A tyrosine on an exposed strand marked this site, with small hydrophobic residues on one side and a run of acidic ones on the other. The target was a C2 domain-containing protein from Mortierellaceae, and the design was a 70-residue helical minibinder. All structures and binding effects here were a prediction model's plausible guesses, not measurements.

Target sequence: MAAPMPHKLGILVAIPIKGRRLTNRSGGKQSPYVQLRVSDQQKRTKASLIASVEPEWDQEVRFDVFHGQLNMHVALHDDGKKNELIGEGLLLLNEVIDKGELDVWFPIKYKGVHAGDIYFELTFYAAVSMLKEHS

Starting binder: MSEEERRERRERRRAAREFLEEARRNLLRYPREGNEAIIEELRRQVEEFPDEDKEILREALEEIREEARQ

Co-folded model of the target and the binder:
């Protein structure tokens, strides 16, 4: 779609609430934080100090979403040592854009192996009419 | 935050989102020249939402107004 100005679809509010079943490759205390990216917007939560494998964040992260930006990269890092990646994945935004809200346990992986899940509360505030039929 | 408090947040945000959907439908229903009073009423209604929703709603309503001016 070649337009003179990018078409803004709306505002995504993403809340990584908590994690579960996280791998802990070091075996010690880890302090996970969630890093989220939509296109060129990259933001993170504070690190959780509660449980190394069942962390809690419940911190709102907001993104402007434009046409063609239909995924959010999710990465979970340990804020302790060398900022180790615990796991990652790509969350598709199609459903939350379509339905306006989505609550989901999102799986993350490390080198193809399941490394835990993050519970997200997602809300999309549409700025334009979302016509499903096309042109 | 407790699960009940999170559920209540989800319900509040659903209401806020539904407000925006209805606002957009109302603006599309009327000619551009006839909708200034509707826009002002919508701005007033945004200010009645809880503070945590207010900022998002202000921004989203402004985007809807920008879209409607085209």
């Amino acid at each position: 779609m070649a337009a003179p100005m990018p078409h803004k679809l709306g505002i995504l509010v993403a809340i990584p609430i908590k994690g579960r079943r996280l791998t802990n490759r070091s075996g010690g205390k880890q302090s996970p934080y969630v890093q989220l990216r939509v296109s060129d917007q990259q933001k993170r939560t504070k690190a959780s100090l509660i449980a190394s494998v069942e962390p809690e964040w419940d911190q709102e992260v907001r993104f402007d979403v434009f046409h063609g930006q239909l995924n959010m990269h999710v990465a979970l890092h340990d804020d302790g040592k060398k900022n180790e990646l615990i796991g990652e994945g790509l969350l598709l935004l199609n459903e939350v854009i379509d339905k306006g809200e989505l609550d989901v346990w999102f799986p993350i992986k490390y080198k193809g192996v399941h490394a835990g899940d993050i519970y997200f509360e997602l809300t999309f505030y549409a700025a334009v009419s979302m016509l499903k039929e096309h042109s | 935050m407790s699960e009940e408090e999170r559920r209540e947040r989800r319900e509040r945000r659903r209401a806020a989102r539904e407000f925006l959907e209805e606002a957009r439908r109302n603006l599309l229903r009327y000619p551009r020249e006839g909708n200034e009073a509707i826009i002002e009423e919508l701005r007033r209604q945004v200010e009645e939402f809880p503070d945590e929703d207010k900022e998002i709603l202000r921004e989203a309503l402004e985007e809807i107004r920008e879209e409607a001016r085209q």

That tyrosine, target Y125, lay against L20 on binder helix 1 and I56 on helix 3. Helix 1 also paired its arginines with target acids: R9 with D58 and E121, R10 with D103, R13 with E60, and R14 and R17 with E101. Each variant was built on and compared with the reference, meaning the best design so far, initially this one.

The binder bearing R10E+R24A was predicted to underperform the reference badly. R10 had bridged to target D103, and R24 had hydrogen-bonded to the backbone of target A126. The variant could not be placed reliably. A glutamate facing acids plausibly caused repulsion, though neither substitution was isolated.

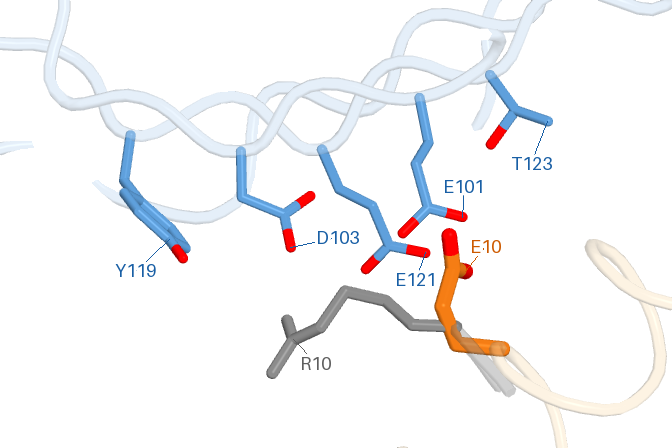
R10E overlaid on the earlier pose, with the old side chain gray, the new one orange, and target residues including D103 and E121 blue. Throughout, dashed lines are the polar contacts of just the one model drawn; the description keeps to bonds found in a majority of the models.

After R14N+A16L, the binder showed a large loss in predicted affinity, with no dependable pose. Neutral asparagine could not replace R14's salt bridge to target E101, and leucine added bulk where A16 had only grazed target Y125. Either could have been responsible.

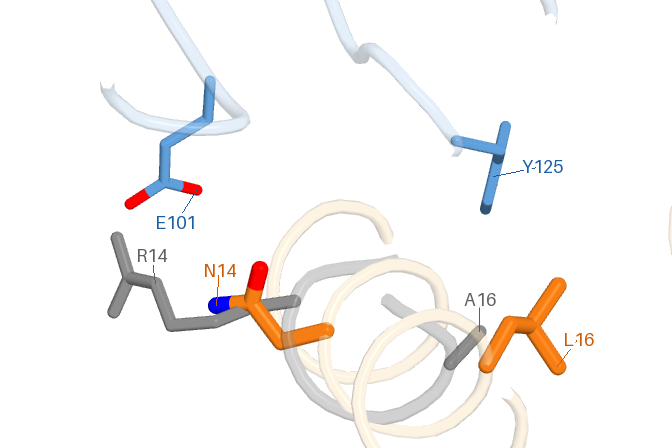
R14N+A16L beside target E101 and Y125.

With R17L+I64V in place, modelled binding fell. L17 rested against target G100, T123 and Y125, but lacked arginine's hydrogen bond to the G100 backbone and its salt bridge to E101. Binder position 64 shifted from target A127 to V128. The new packing apparently did not cover the losses.

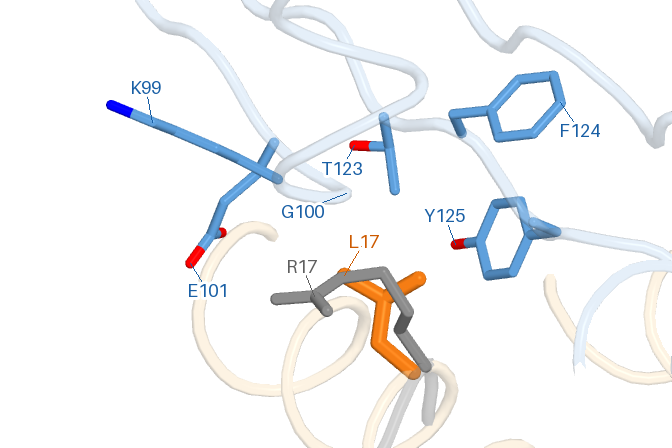
R17L with target G100, E101, T123 and Y125.

The binder bearing A68I was predicted to perform like the reference, and the substitution was not kept. Neither side chain, near the end of helix 3, made a lasting contact with the target, so the extra hydrophobic surface probably went unused.

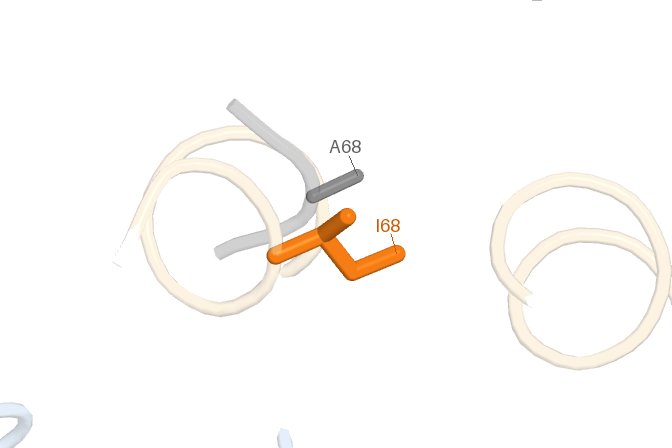
A68I, with no target residue close enough to draw.

After I56Q+I64L, expected affinity dropped steeply, and the binding arrangement became uncertain. I56 had nestled against target V13, R62 and Y125, and I64 against target A127. A polar amide may have suited the first patch poorly, although leucine's different shape could also have hurt.

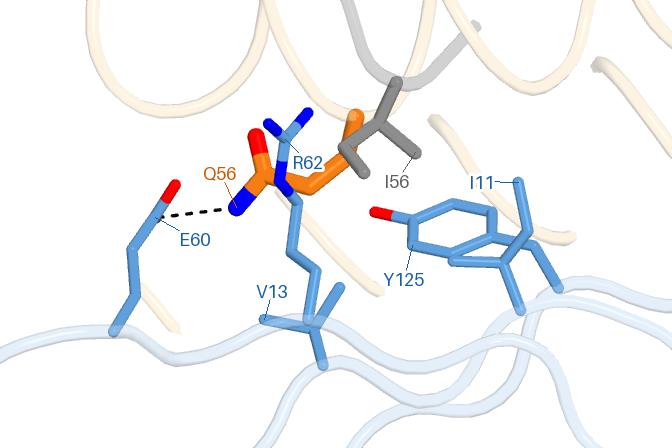
I56Q among target I11, V13, R62 and Y125.

With R10Y in place, computed binding fell sharply, leaving no trustworthy pose. This lone substitution removed the arginine that paired with target D103 and leaned on E121, suggesting that a neutral aromatic ring was no replacement for a flexible positive side chain there.

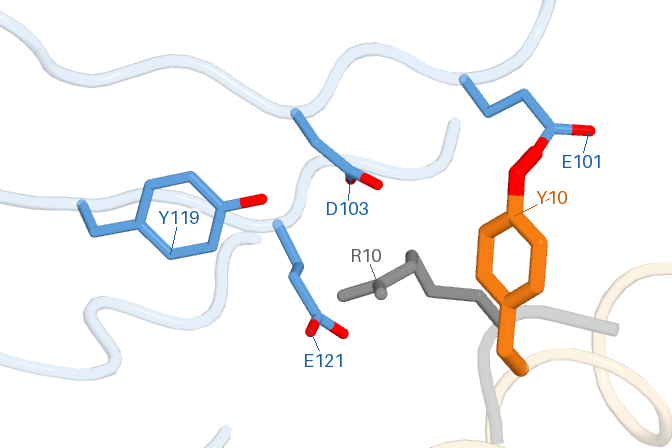
R10Y near target E101, D103, Y119 and E121.

The binder bearing R17A+D53N underperformed the reference in the prediction. Alanine gave up R17's hold on target G100 and E101, while position 53 brushed target Y125 before and after. Binder R9 also lost target I15 and E121, so the disturbance seemed to spread along helix 1.

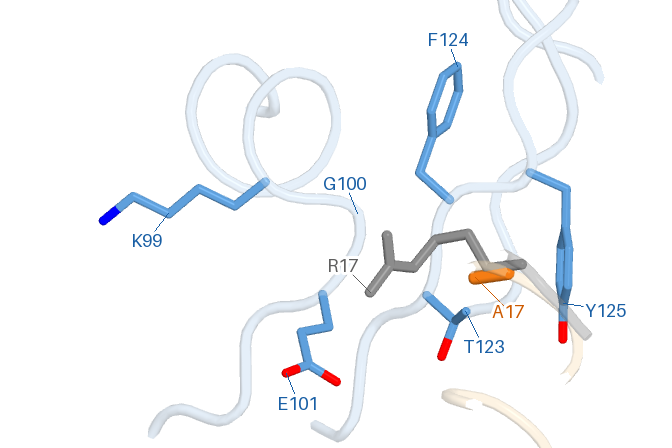
R17A facing target G100, E101 and Y125.

After R10I+R13W, the binder suffered a large predicted loss in affinity and had no reliable placement. Hydrophobic side chains had replaced the partners of target D103 and E60, presumably a poor match for those acids. The tryptophan's own share could not be separated.

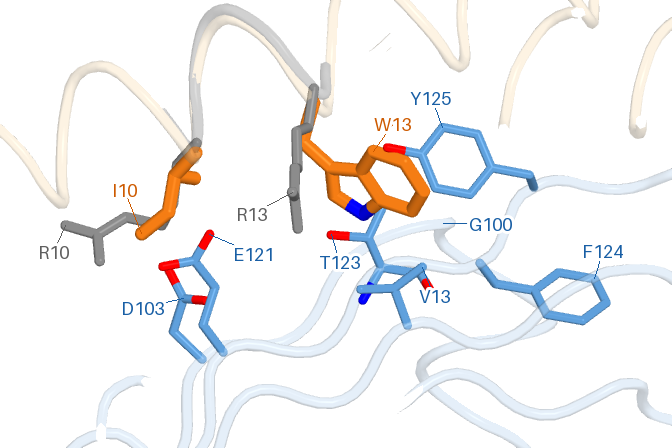
R10I+R13W overlaid on the earlier pose, with target V13, D103, E121 and Y125.

With R9Q+R14K in place, modelled binding fell a long way. R9 had engaged target I15, D58 and E121, and R14 target E101, but neither replacement held a steady contact, even though lysine kept the charge. Binder R10 also lost its bridge to target D103. New bridges from binder R6 and R12 to target D58 and E60 apparently could not compensate.

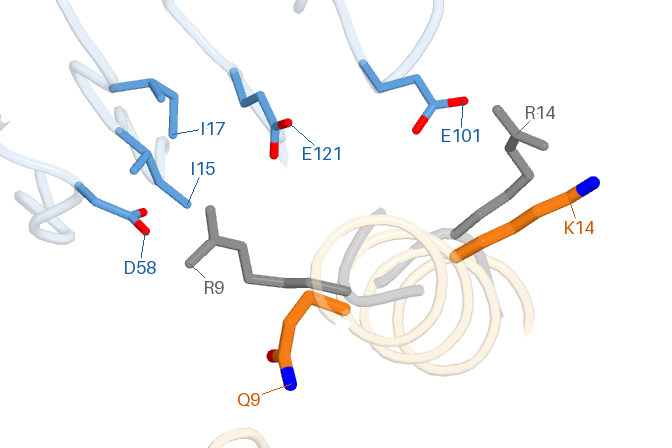
R9Q+R14K with target I15, D58, E101 and E121.

The binder bearing R17F was predicted to trail the reference by a wide margin, and its pose was unresolved. Phenylalanine's ring offered neither a charge for target E101 nor a hydrogen bond donor for the G100 backbone, a likely reason for the loss.

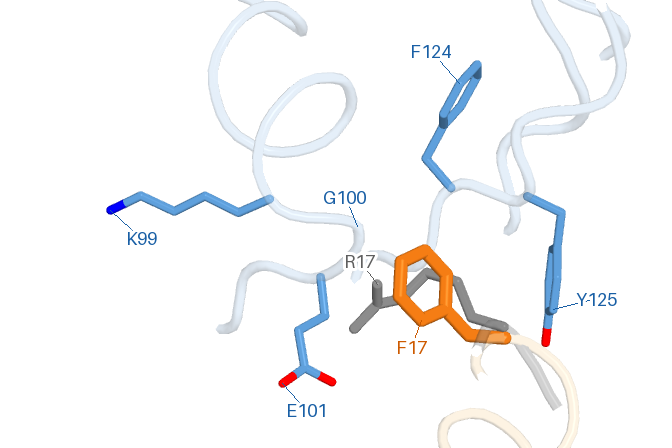
R17F beside target G100, E101 and Y125.

After N26R+N35Q, the binder showed a gain in predicted affinity and became the reference. Neither position, on helices 1 and 2 respectively, steadily touched the target before or after, and binder I56 lost its contact with target V13. The contacts did not explain the gain.

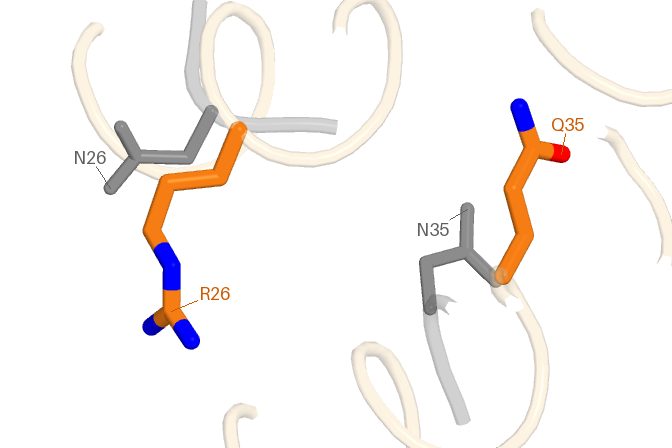
N26R+N35Q, with no target residue within drawing range.

With E52R in place, expected binding fell. Both side chains on helix 3 only skimmed target R62. Putting a positive charge near that arginine may have been unfavorable, but no contact change confirmed it.

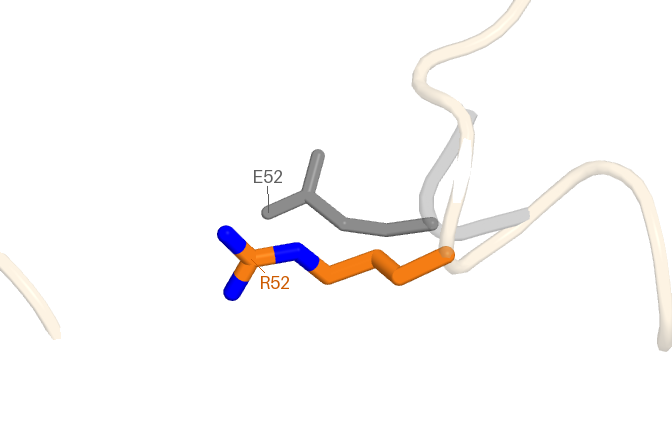
E52R, with no target residue near enough to show.

The binder bearing I64V+E67A was predicted to outperform the reference, and both substitutions were carried forward. Valine kept the packing on target A127, while alanine only grazed A127 and V128 where glutamate had rested on V128. Smaller side chains may have fitted this target loop better, though neither earned the credit alone, and I64V had earlier accompanied a loss alongside R17L.

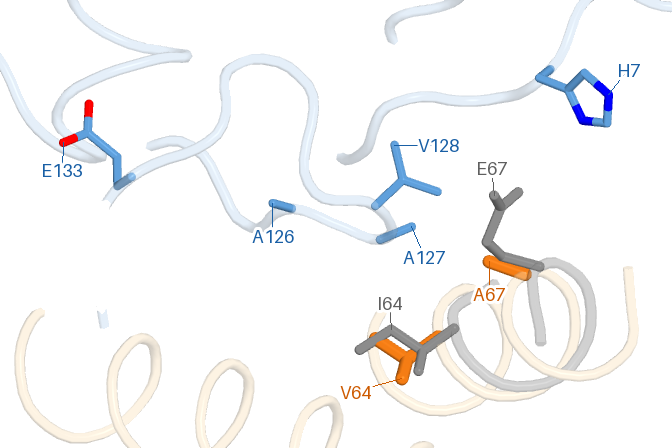
I64V+E67A along target A126, A127 and V128.

After R24A+I56V, the binder showed a loss in computed affinity. Alanine kept only a trace of R24's packing on target V128. In this reference I56 reached target I11, V13, R62 and Y125, whereas the shorter valine reached only I11 and Y125. Thinner packing at either position could have accounted for it.

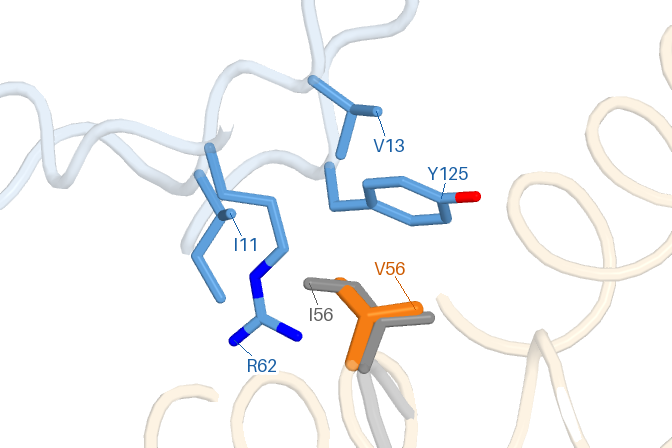
I56V with target I11, V13, R62 and Y125.

With R10P+R24E in place, predicted binding fell heavily. E24 traded packing on target V128 for packing and a backbone hydrogen bond at S129. Proline, however, surrendered the salt bridge to target D103 and may have distorted helix 1, where R6 slipped off target I17.

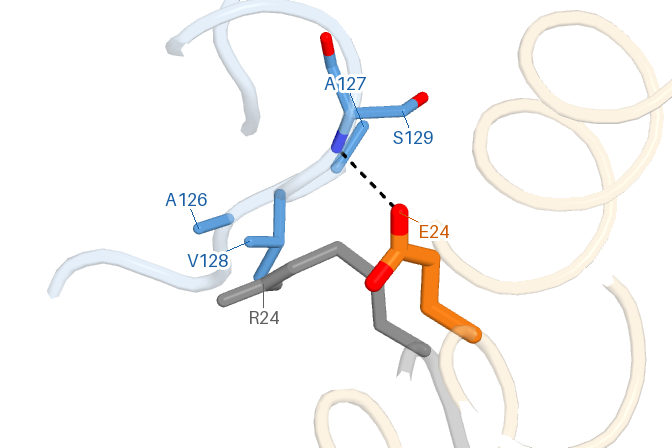
R24E next to target A126, V128 and S129.

The binder bearing R17F, now on the updated reference, was predicted to underperform it severely. Here arginine had hydrogen-bonded to the backbones of target K99, G100 and F124 and lain against G100, T123 and Y125. The ring retained only the G100 packing, which pointed to a role for arginine beyond its charge.

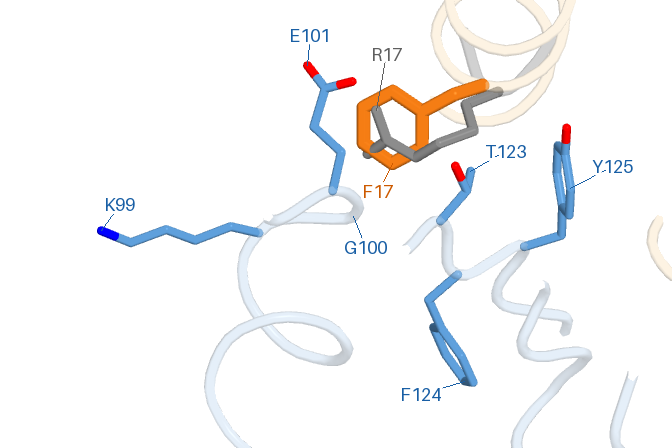
R17F with target K99, G100, T123, F124 and Y125.

After R26N+I56V, modelled affinity was far below the reference. Valine again lost target V13 and R62, and binder V64 moved from target A127 to V128. Position 26 still had no stable contact, so any cost of restoring its asparagine went unexplained.

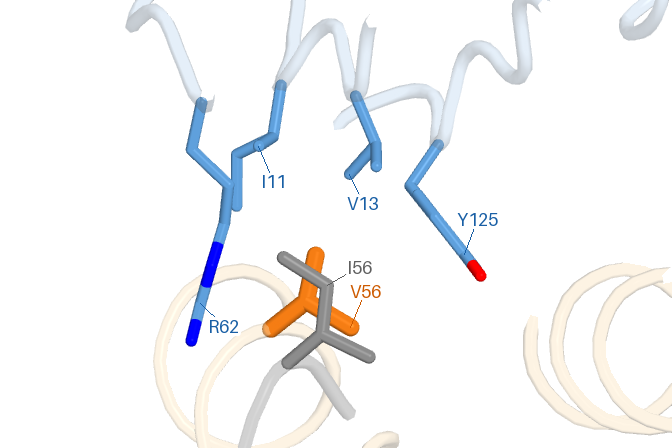
I56V shown against target I11, V13, R62 and Y125.

With E63N in place, predicted binding rose, making this variant the reference. Asparagine stayed against target K8 and exchanged a salt bridge for a hydrogen bond. Binder R17 regained its bridge to target E101, and A67 settled onto target A127. A shorter, neutral side chain perhaps let the helices seat better.

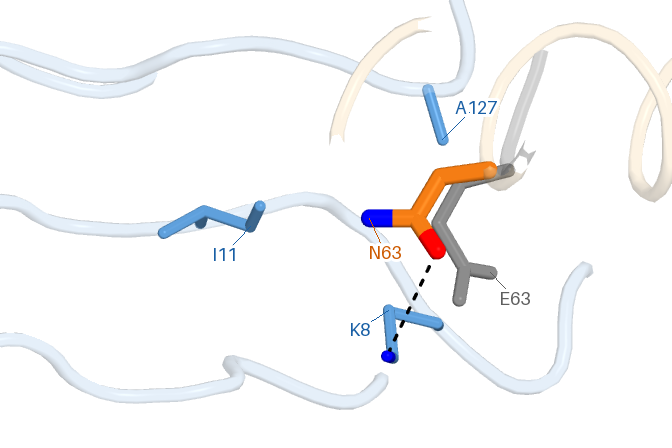
E63N near target K8, I11 and A127.

The binder bearing N63E+V64L was predicted to do far worse than the reference. Glutamate restored the salt bridge to target K8 but also sat near the like charge of target D64. Leucine lay on target V128 instead of A127, and binder A67 lost A127 as well. Repulsion and extra bulk may both have contributed.

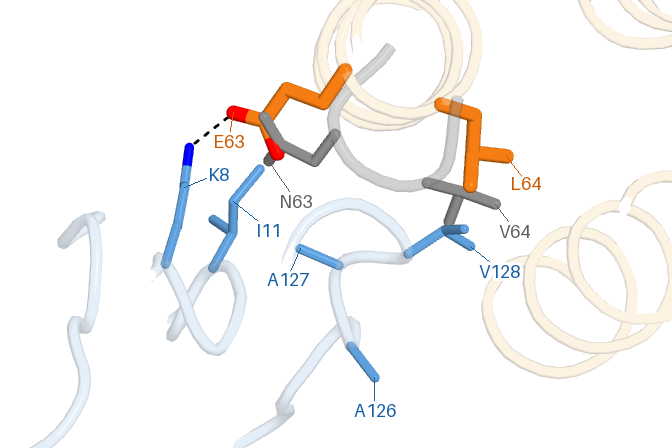
N63E+V64L with target K8, A127 and V128.

The best design overall carried N26R+N35Q+E63N+I64V+E67A. It was predicted to bind far better than the start, with a confidently modelled interface.

Final binder: MSEEERRERRERRRAAREFLEEARRRLLRYPREGQEAIIEELRRQVEEFPDEDKEILREALENVREAARQ

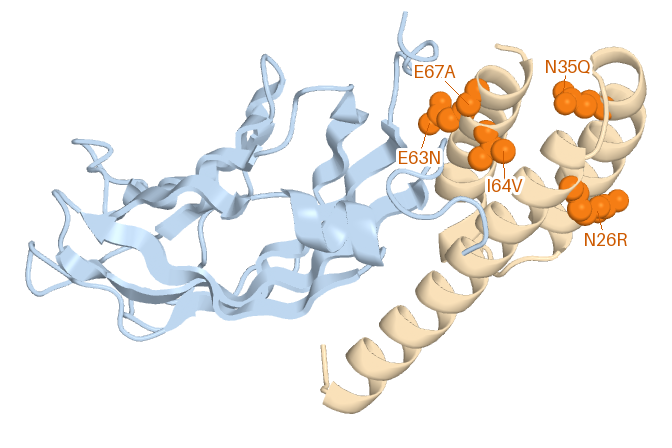
The whole final complex, with the target pale blue, the binder pale orange, and side chains that differ from the start as orange spheres.

The predictions favored a binder with arginines at 9, 10, 13, 14 and 17, facing target D58, E60, E101, D103 and E121. The evidence was cleanest for R10 and R17, where single aromatic substitutions were very costly, and both combined salt bridges with backbone hydrogen bonds in the final model. The others were changed only in pairs of substitutions, as was binder R24, which lay on target V128 and S129.

Beside those charges, the favored binder covered target Y125 with L20, which was never varied, and I56, which also reached target I11, V13 and R62. It offered a neutral hydrogen-bonding N63 to target K8, and compact V64 and A67 to target A127. Binder R26 and Q35 helped as a pair for no visible reason. The predictions argued against stripping the interface arginines or putting arginine at 52 and, less directly, against a shorter or polar residue at 56 or leucine at 64.